# Matching a Minibinder to a Mixed Surface on YybR

The site on YybR, a putative HTH-type transcriptional regulator, posed a problem of mixed chemistry. Hydrophobic helical faces lay beside charged side chains and a loop with exposed backbone. A partner had to cover the former while compensating the polar groups for any water it displaced.

Target sequence: MTVAETKVKAAREREEACLTPCPIERGMRIIGGKWKGSILWHLQDGPMRFNELTRQLGGASKKMVDQRLKEMEQQGLVSRHVLSTRPIAVAYEITEFGRSSLAVLDQLRAWAEQHQL

Starting binder, 74 residues: MKVDLKDLTPEEKWMAELLGGLVGIAGISDKKYFQRLVNIYVEGVDDPEEVERDREIAEAFYEKVIERMKKEAS

Predicted complex (target, then binder):
């Protein structure tokens, strides 16, 4: 046994492949939910407060935006910043992981436009 | 299906481009698999009419992309 670390890593990757949905479905669960791409797009130029973000999305209910932001914070796509507590003010900021995810979405959109889909 | 793909809201356009890109780039031609991706997209949307419109748009766009790809392959 010359490389125990490599052997453990390989076994772990096989278990994950057997126990989890295919990579496309896993990626879709992270970045593919309704409003997630639009949220990332609007946050790319800096943090936004919840009410401003909701207005920018146009047509999204506050409940829906709140639910998506909680998911995205848990997934590491955005970070939540408490700006003050009296009165309470919160802003959301895109993370490095969120920016890389937005880049993937931009590639899909560019491909779709190129082929006039 | 009576969805006008030319009058999509910005978010509907995001959906169409995301799902269409996955169909075209990843070669997802299985309709049941596509429907699972649509289900993931609409997960948590609480307005049933909004969900129904999203599904109609996704289905119409799926059929458009599949038809285009078959035409180009012939």
């Amino acid at each position: 046994m010359t490389v125990a670390e490599t052997k453990v890593k390989a076994a772990r990757e096989r278990e994950e492949a057997c126990l989890t949905p295919c990579p496309i479905e896993r990626g879709m669960r992270i970045i593919g939910g309704k409003w997630k791409g639009s949220i990332l797009w609007h946050l790319q130029d800096g943090p936004m407060r919840f009410n401003e973000l909701t207005r920018q999305l146009g047509g999204a209910s506050k409940k829906m935006v709140d639910q998506r932001l909680k998911e995205m914070e848990q997934q590491g796509l955005v970070s939540r910043h408490v700006l003050s507590t009296r009165p309470i003010a919160v802003a959301y900021e895109i993370t490095e992981f969120g920016r890389s995810s937005l880049a993937v979405l931009d590639q899909l959109r560019a491909w779709a436009e190129q082929h006039q889909l | 299906m009576k969805v006008d793909l030319k009058d999509l809201t910005p978010e509907e356009k995001w959906m169409a481009e995301l799902l269409g890109g996955l169909v075209g780039i990843a070669g997802i031609s299985d309709k049941k698999y596509f429907q699972r991706l649509v289900n993931i997209y609409v997960e948590g949307v609480d307005d049933p009419e909004e969900v129904e419109r999203d599904r109609e748009i996704a289905e119409a766009f799926y059929e458009k992309v599949i038809e285009r790809m078959k035409k180009e392959a012939s």

All structures and binding effects here were model predictions, and experiments might show otherwise. Each variant was built on the best design so far, the incumbent, and compared with it. Substitutions always refer to the binder.

## 1. E11M+L22M+G44I

In the binder's first helix, E11 lay against target K34 and W35, hydrogen bonding to the W35 backbone and to S38, while L22 met target I24. Loop residue G44 grazed target M64 and Q67.

With these substitutions, the binder was expected to bind far less tightly. No reliable pose emerged. Methionine could not have reproduced the glutamate's hydrogen bonds, although the other changes may also have contributed.

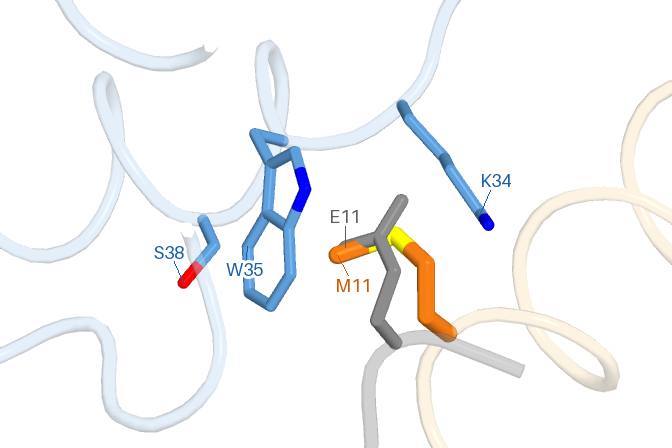
E11M beside target K34, W35 and S38, with the old side chain gray, the new one orange and target residues blue. Each close-up shows one of several predicted models, with close polar atoms joined by dashes; the text goes by what most predictions agree on, which may be fewer bonds.

## 2. G24N+G44A+F61I

Binder G24 skimmed target W111, G44 lay near target M64 and Q67, and F61, in the third helix, rested on target L117.

The computed verdict was a probable loss in affinity. N24 reached target W111 and A44 met target R68, but I61 lost steady contact, and binder Y41 lost its backbone hydrogen bond to target R68. Filling glycine positions may have displaced neighboring contacts.

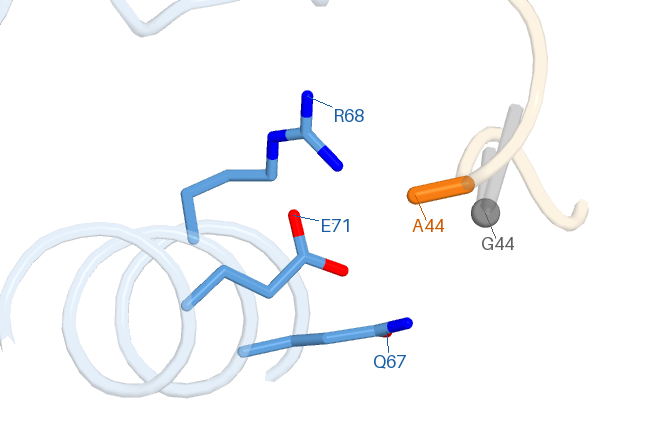
G44A near target Q67, R68 and E71.

## 3. E11D+Y41E+F61Y

Binder E11 bonded to target W35 and S38, and F61 covered target L117. Y41, in the second helix, lay over target G33 and K34, its backbone bonding to target K34 and R68.

The complex was predicted to be less stable. E41 and Y61 added hydrogen bonds to the target backbone, but the shorter D11 missed S38. The new bonds perhaps failed to repay that loss and the removal of the ring at 41.

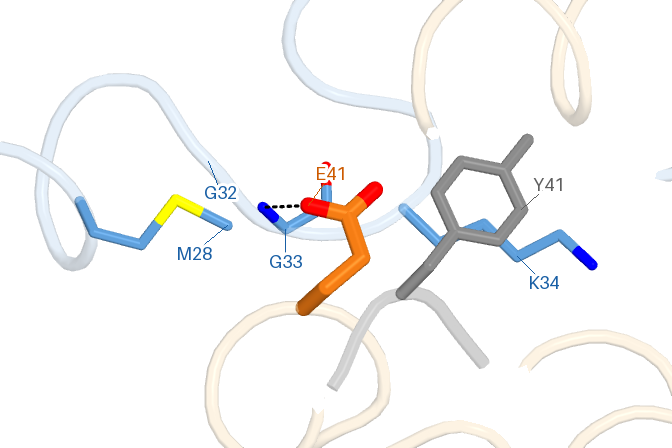
Y41E beside target M28, G32, G33 and K34.

## 4. E11Y+L19N+R68K

Binder E11 engaged target K34, W35 and S38, L19 touched target M28, and binder R68 bonded to the backbone of target H115.

The target was expected to find this variant a looser partner. K68 kept its bond, but Y11 no longer bonded to S38 and N19 lost steady contact. Binder M28 contacts weakened further as L18 withdrew from that target residue, and binder E17 lost its salt bridge to target R109, suggesting that the first helix had shifted.

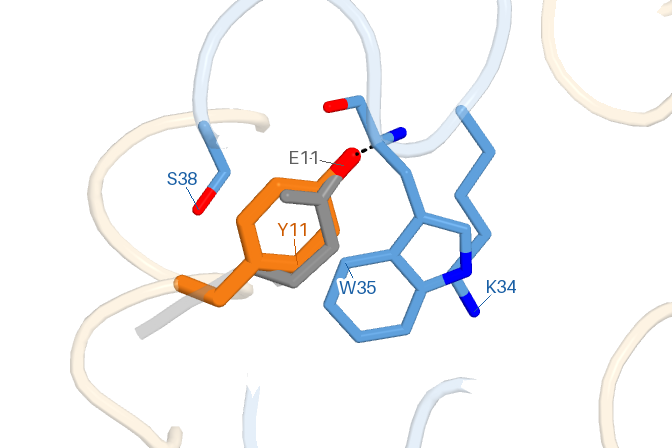
E11Y beside target K34, W35 and S38.

## 5. E11D+I25A+Y41R

Binder E11 bonded to target W35 and S38, I25 leaned on target W111, and Y41 covered target G33 and K34.

As a partner for YybR, the variant was modelled as inferior to the incumbent. This time D11 retained the S38 bond, and A25 still touched W111. However, R41 placed a positive charge beside target K34, so repulsion may have compounded the smaller hydrophobic surface of alanine.

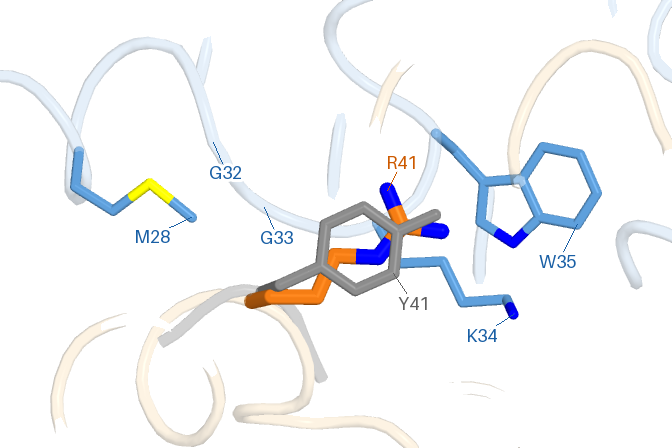
Y41R beside target M28, G32, G33, K34 and W35.

## 6. Y33F+V42I+K64Q

In the second helix, binder Y33 rested on target C22 and V42 brushed target R68. Binder K64 only grazed target Q116 and L117.

The binder was predicted to bind no differently, and the incumbent stayed. F33 spread across target C22, I24 and E25, I42 remained marginal, and Q64 lost contact. The tyrosine hydroxyl appeared dispensable.

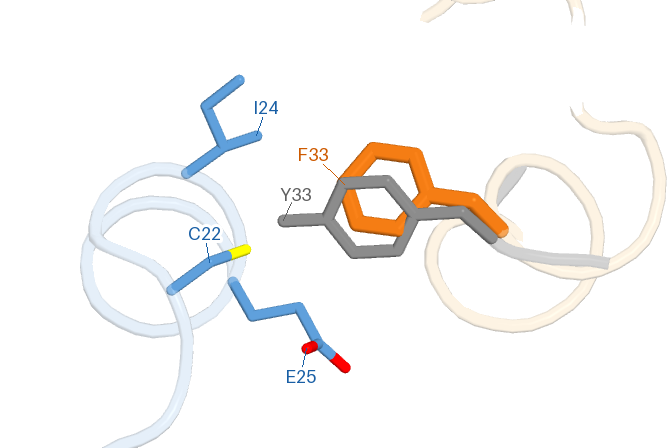
Y33F beside target C22, I24 and E25.

## 7. E17D+L19F+R68Q

Binder E17 formed a salt bridge with target R109 but sat near the like-charged target E113. L19 touched target M28, and binder R68 bonded to the target H115 backbone.

The variant was expected to bind about as tightly and was set aside. D17 shed both the bridge and the repulsion, effects that may have cancelled. F19 kept M28, and Q68 kept the H115 bond, which evidently needed no positive charge.

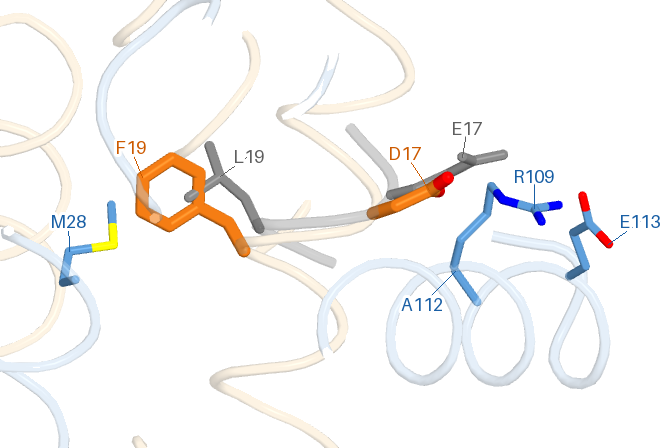
E17D and L19F near target M28, R109, A112 and E113.

## 8. E11R+A26S+Y41F

Binder E11 and Y41 both adjoined target K34, while A26 lightly touched target I24.

The prediction pointed to a large loss in affinity, with no dependable pose. Reversing the charge at 11 next to a target lysine was a plausible cause, though it was not tested alone.

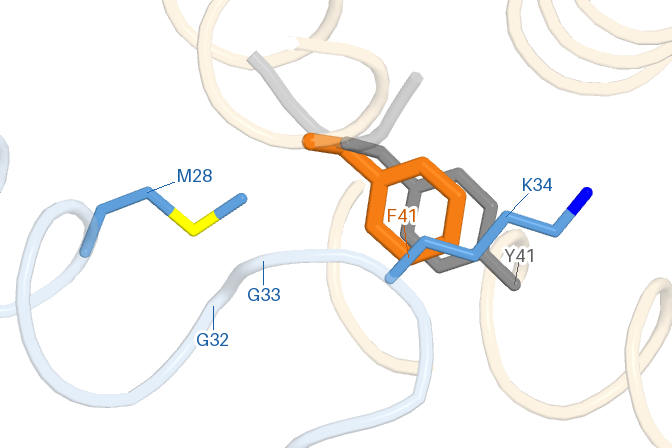
Y41F beside target M28, G32, G33 and K34.

## 9. L37K+Y41E+E43K

Binder L37 lay on target M28, Y41 covered target G33 and K34, and loop residue E43 paired with target R29.

The complex was computed to be far less stable, and its geometry was unresolved. In the incumbent's arrangement, K37 would have pressed a charge against methionine and K43 would have faced arginine, both presumably costly.

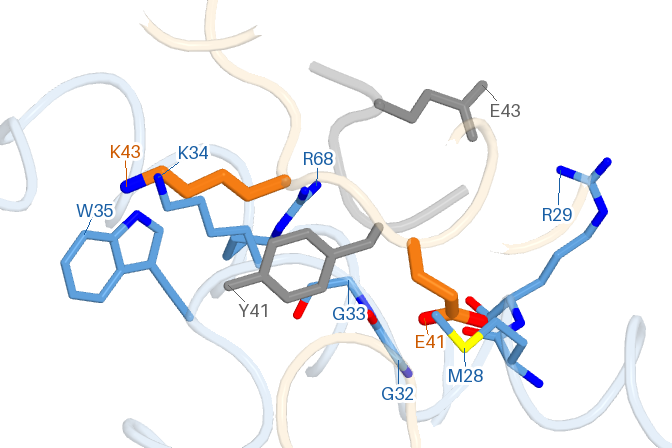
Y41E and E43K, laid onto the incumbent's pose, near target M28, R29, K34 and R68.

## 10. E11K+G21A+I40E

Binder E11 sat against target K34 and W35, G21 skimmed target L108 and W111, and I40 spanned target E25, M28 and R29.

YybR was predicted to find this a much looser partner. No trustworthy complex was obtained. K11 would have brought like charge toward target K34, and E40 toward target E25, so either could have been responsible.

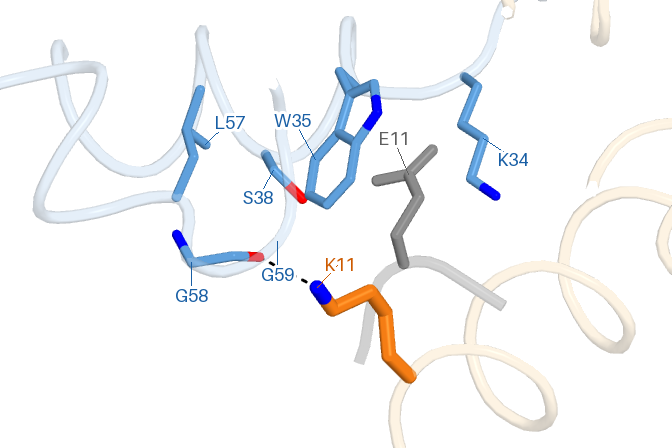
E11K near target K34, W35 and S38.

## 11. E11L+W14R+E43K

Binder W14, in the first helix, contacted target G37, S38, W41, L105 and R109. E11 bonded to target W35 and S38, and E43 paired with target R29.

In predicted binding, the variant fell below the incumbent. L11 made no hydrogen bonds, R14 retained only target W41, and K43 lost the salt bridge. Arginine was probably ill suited to a partly hydrophobic patch bordered by target R109.

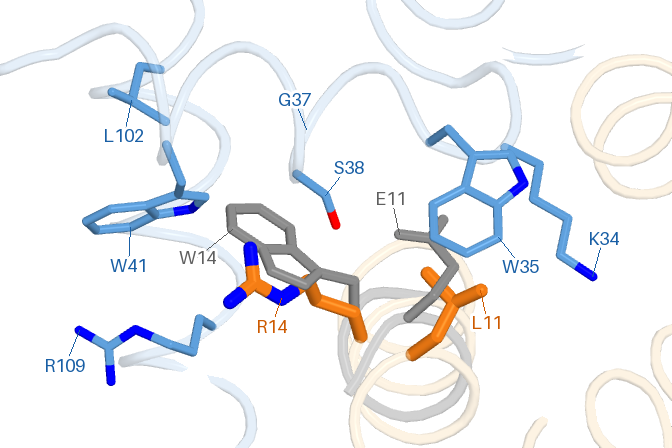
W14R and E11L near target K34, W35, S38, W41 and R109.

## 12. K13R+L18M+I25L

All these positions lay in the first helix. Binder K13 had no stable contact, L18 met target M28 and G32, and I25 met target W111.

The binder was predicted to bind better, and this variant became the incumbent. M18 extended to target L105 while keeping its earlier partners, L25 stayed on W111, and R13 brushed target L117. Flexible methionine may have fitted the hydrophobic surface more closely, but the credit belonged to the set.

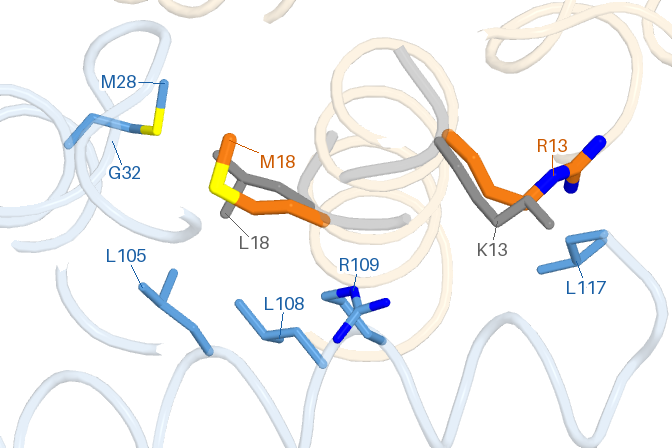
L18M and K13R near target M28, G32, L105 and L117.

## 13. M1S+W14M+G20A

Binder M1 had no lasting contact, and G20 grazed target W111. In the new incumbent, W14 touched target G37, W41, L102, L105 and R109.

With these substitutions, the binder was expected to bind more tightly, and all were carried forward. S1 remained unengaged, M14 kept only target G37 and R109, and A20 lightly met target W111, A112 and L117. The contacts did not explain the gain, although alanine may have steadied the first helix.

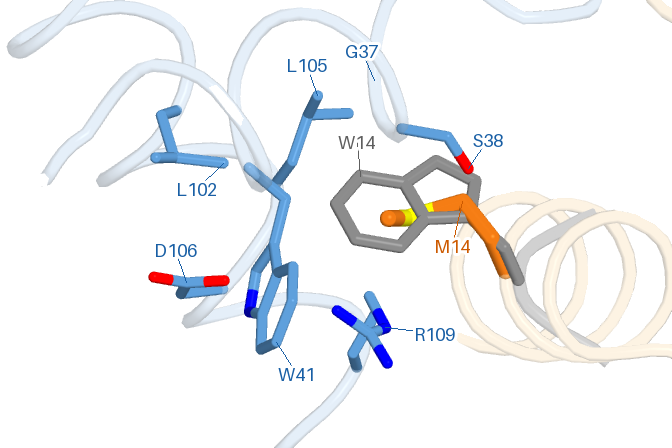
W14M near target G37, W41, L102, L105 and R109.

## 14. D7N+I28V+K64V

Binder D7 made no steady contact, loop residue I28 touched target I24, and K64 now rested on target L117.

The calculation suggested no real difference in affinity, so the incumbent stood. N7 stayed free, V28 preserved the I24 contact, and V64 only skimmed L117. These peripheral positions seemed tolerant of smaller or neutral side chains.

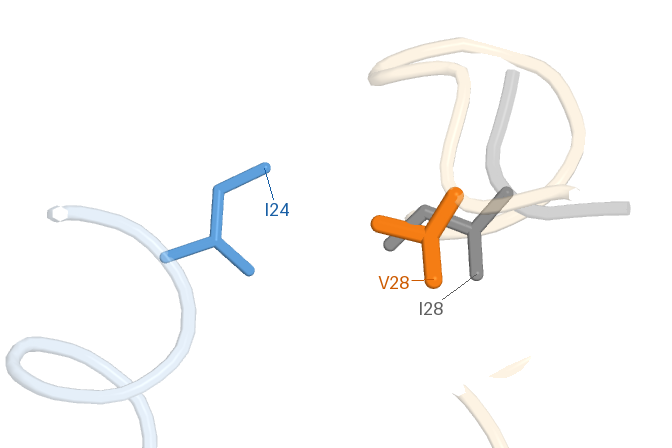
I28V beside target I24.

## 15. Y33D+L37N+D54Y

Binder Y33 covered target C22, L37 lay across target E25 and M28, and D54, in the third helix, paired with target K34.

The modelled complex was much less stable and had no convincing pose. The variant made hydrophobic contact positions polar and removed a partner for K34, and these costs could not be separated.

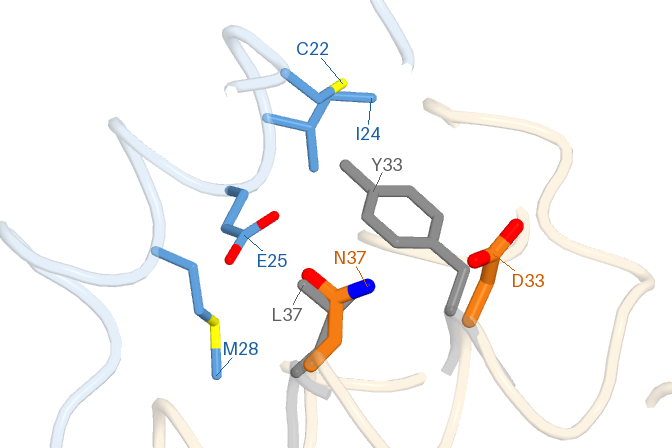
Y33D and L37N, laid onto the incumbent's pose, near target C22, I24, E25 and M28.

## 16. E11Q+Y41F+G44P

Binder E11 bonded to target W35 and S38, the Y41 backbone bonded to target K34 and R68, and G44 grazed target M64 and Q67.

The target was expected to find the variant a far looser partner. Q11 kept the S38 bond but lost that to W35. P44 pressed on target R68, whose bonds to the binder backbone at 41 and 43 disappeared. Proline may have distorted a loop that suited glycine.

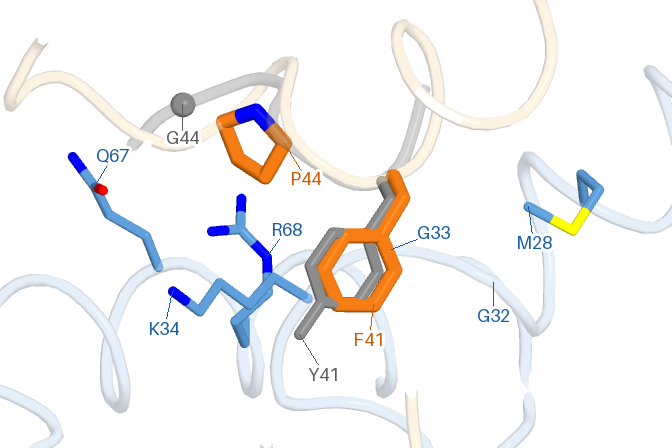
Y41F and G44P near target G32, G33, K34, Q67 and R68.

## 17. E11W+Y33F+F61E

Binder E11 engaged target K34, W35 and S38, Y33 touched target C22, and F61 covered target L117.

The variant was predicted to be greatly inferior to the incumbent, and no credible pose was found. Y33F had been tolerated in variant 6, so suspicion fell on the bulky indole at 11 and the charge placed against target L117.

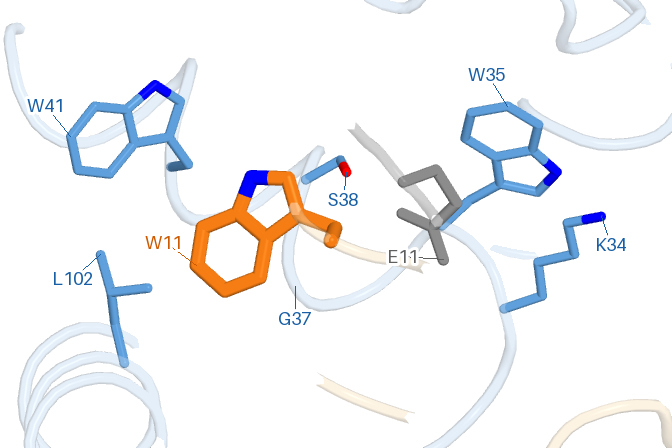
E11W near target K34, W35, S38 and W41.

## 18. E11N+L22H+E50D

Binder E11 bonded to target W35 and S38, L22 spanned target I24 and L108, and E50, in the third helix, paired with target K34.

The binder was computed to bind worse. N11 lost the W35 backbone bond, H22 withdrew from I24, and D50 gave up the salt bridge. The shorter side chains at 11 and 50 probably lacked the necessary reach.

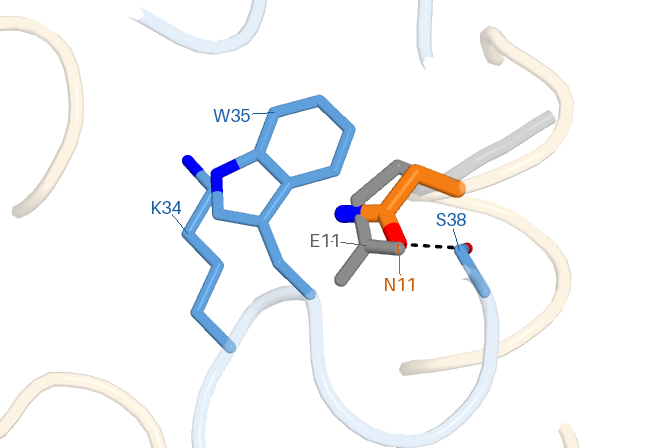
E11N beside target K34, W35 and S38.

## The resulting design

Variant 13 was the best overall. It carried M1S+K13R+W14M+L18M+G20A+I25L and was predicted to bind far better than the starting design, with a confidently modelled interface.

Final sequence: SKVDLKDLTPEERMMAEMLAGLVGLAGISDKKYFQRLVNIYVEGVDDPEEVERDREIAEAFYEKVIERMKKEAS

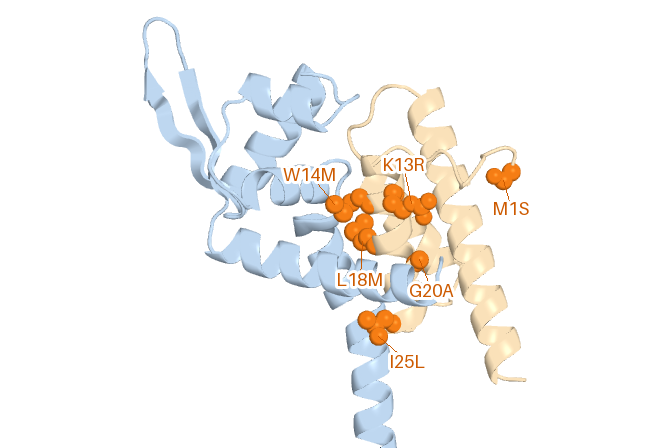
The whole final complex, with the target pale blue, the binder pale orange and side chains that differ from the start as orange spheres.

## What YybR asked of a binder

The predictions favored acidic residues around target K34. Binder E11 hydrogen bonded to the adjacent W35 backbone and to S38, while E50 and D54 paired with the lysine. Every variant that replaced E11 fared worse, though always alongside other substitutions. Binder E43, D46 and R36 complemented target R29, K63 and E25, respectively.

The favored hydrophobic face used binder M14, M18, L22 and L25 in the first helix, an aromatic ring at 33 with L37 and I40 in the second, and F61 over target L117. The gains came from sets that exchanged one nonpolar side chain for another in the first helix. Binder Y41 and G44 were best retained, apparently preserving backbone bonds to target K34 and R68, whereas positions 7, 42, 64 and 68 seemed more permissive.

The predictions disfavored positive charge facing target K34 or R29, polar or charged residues at binder 22, 37 and 40, and added bulk or rigidity at binder 44. Extra contacts alone were no guarantee of tighter predicted binding.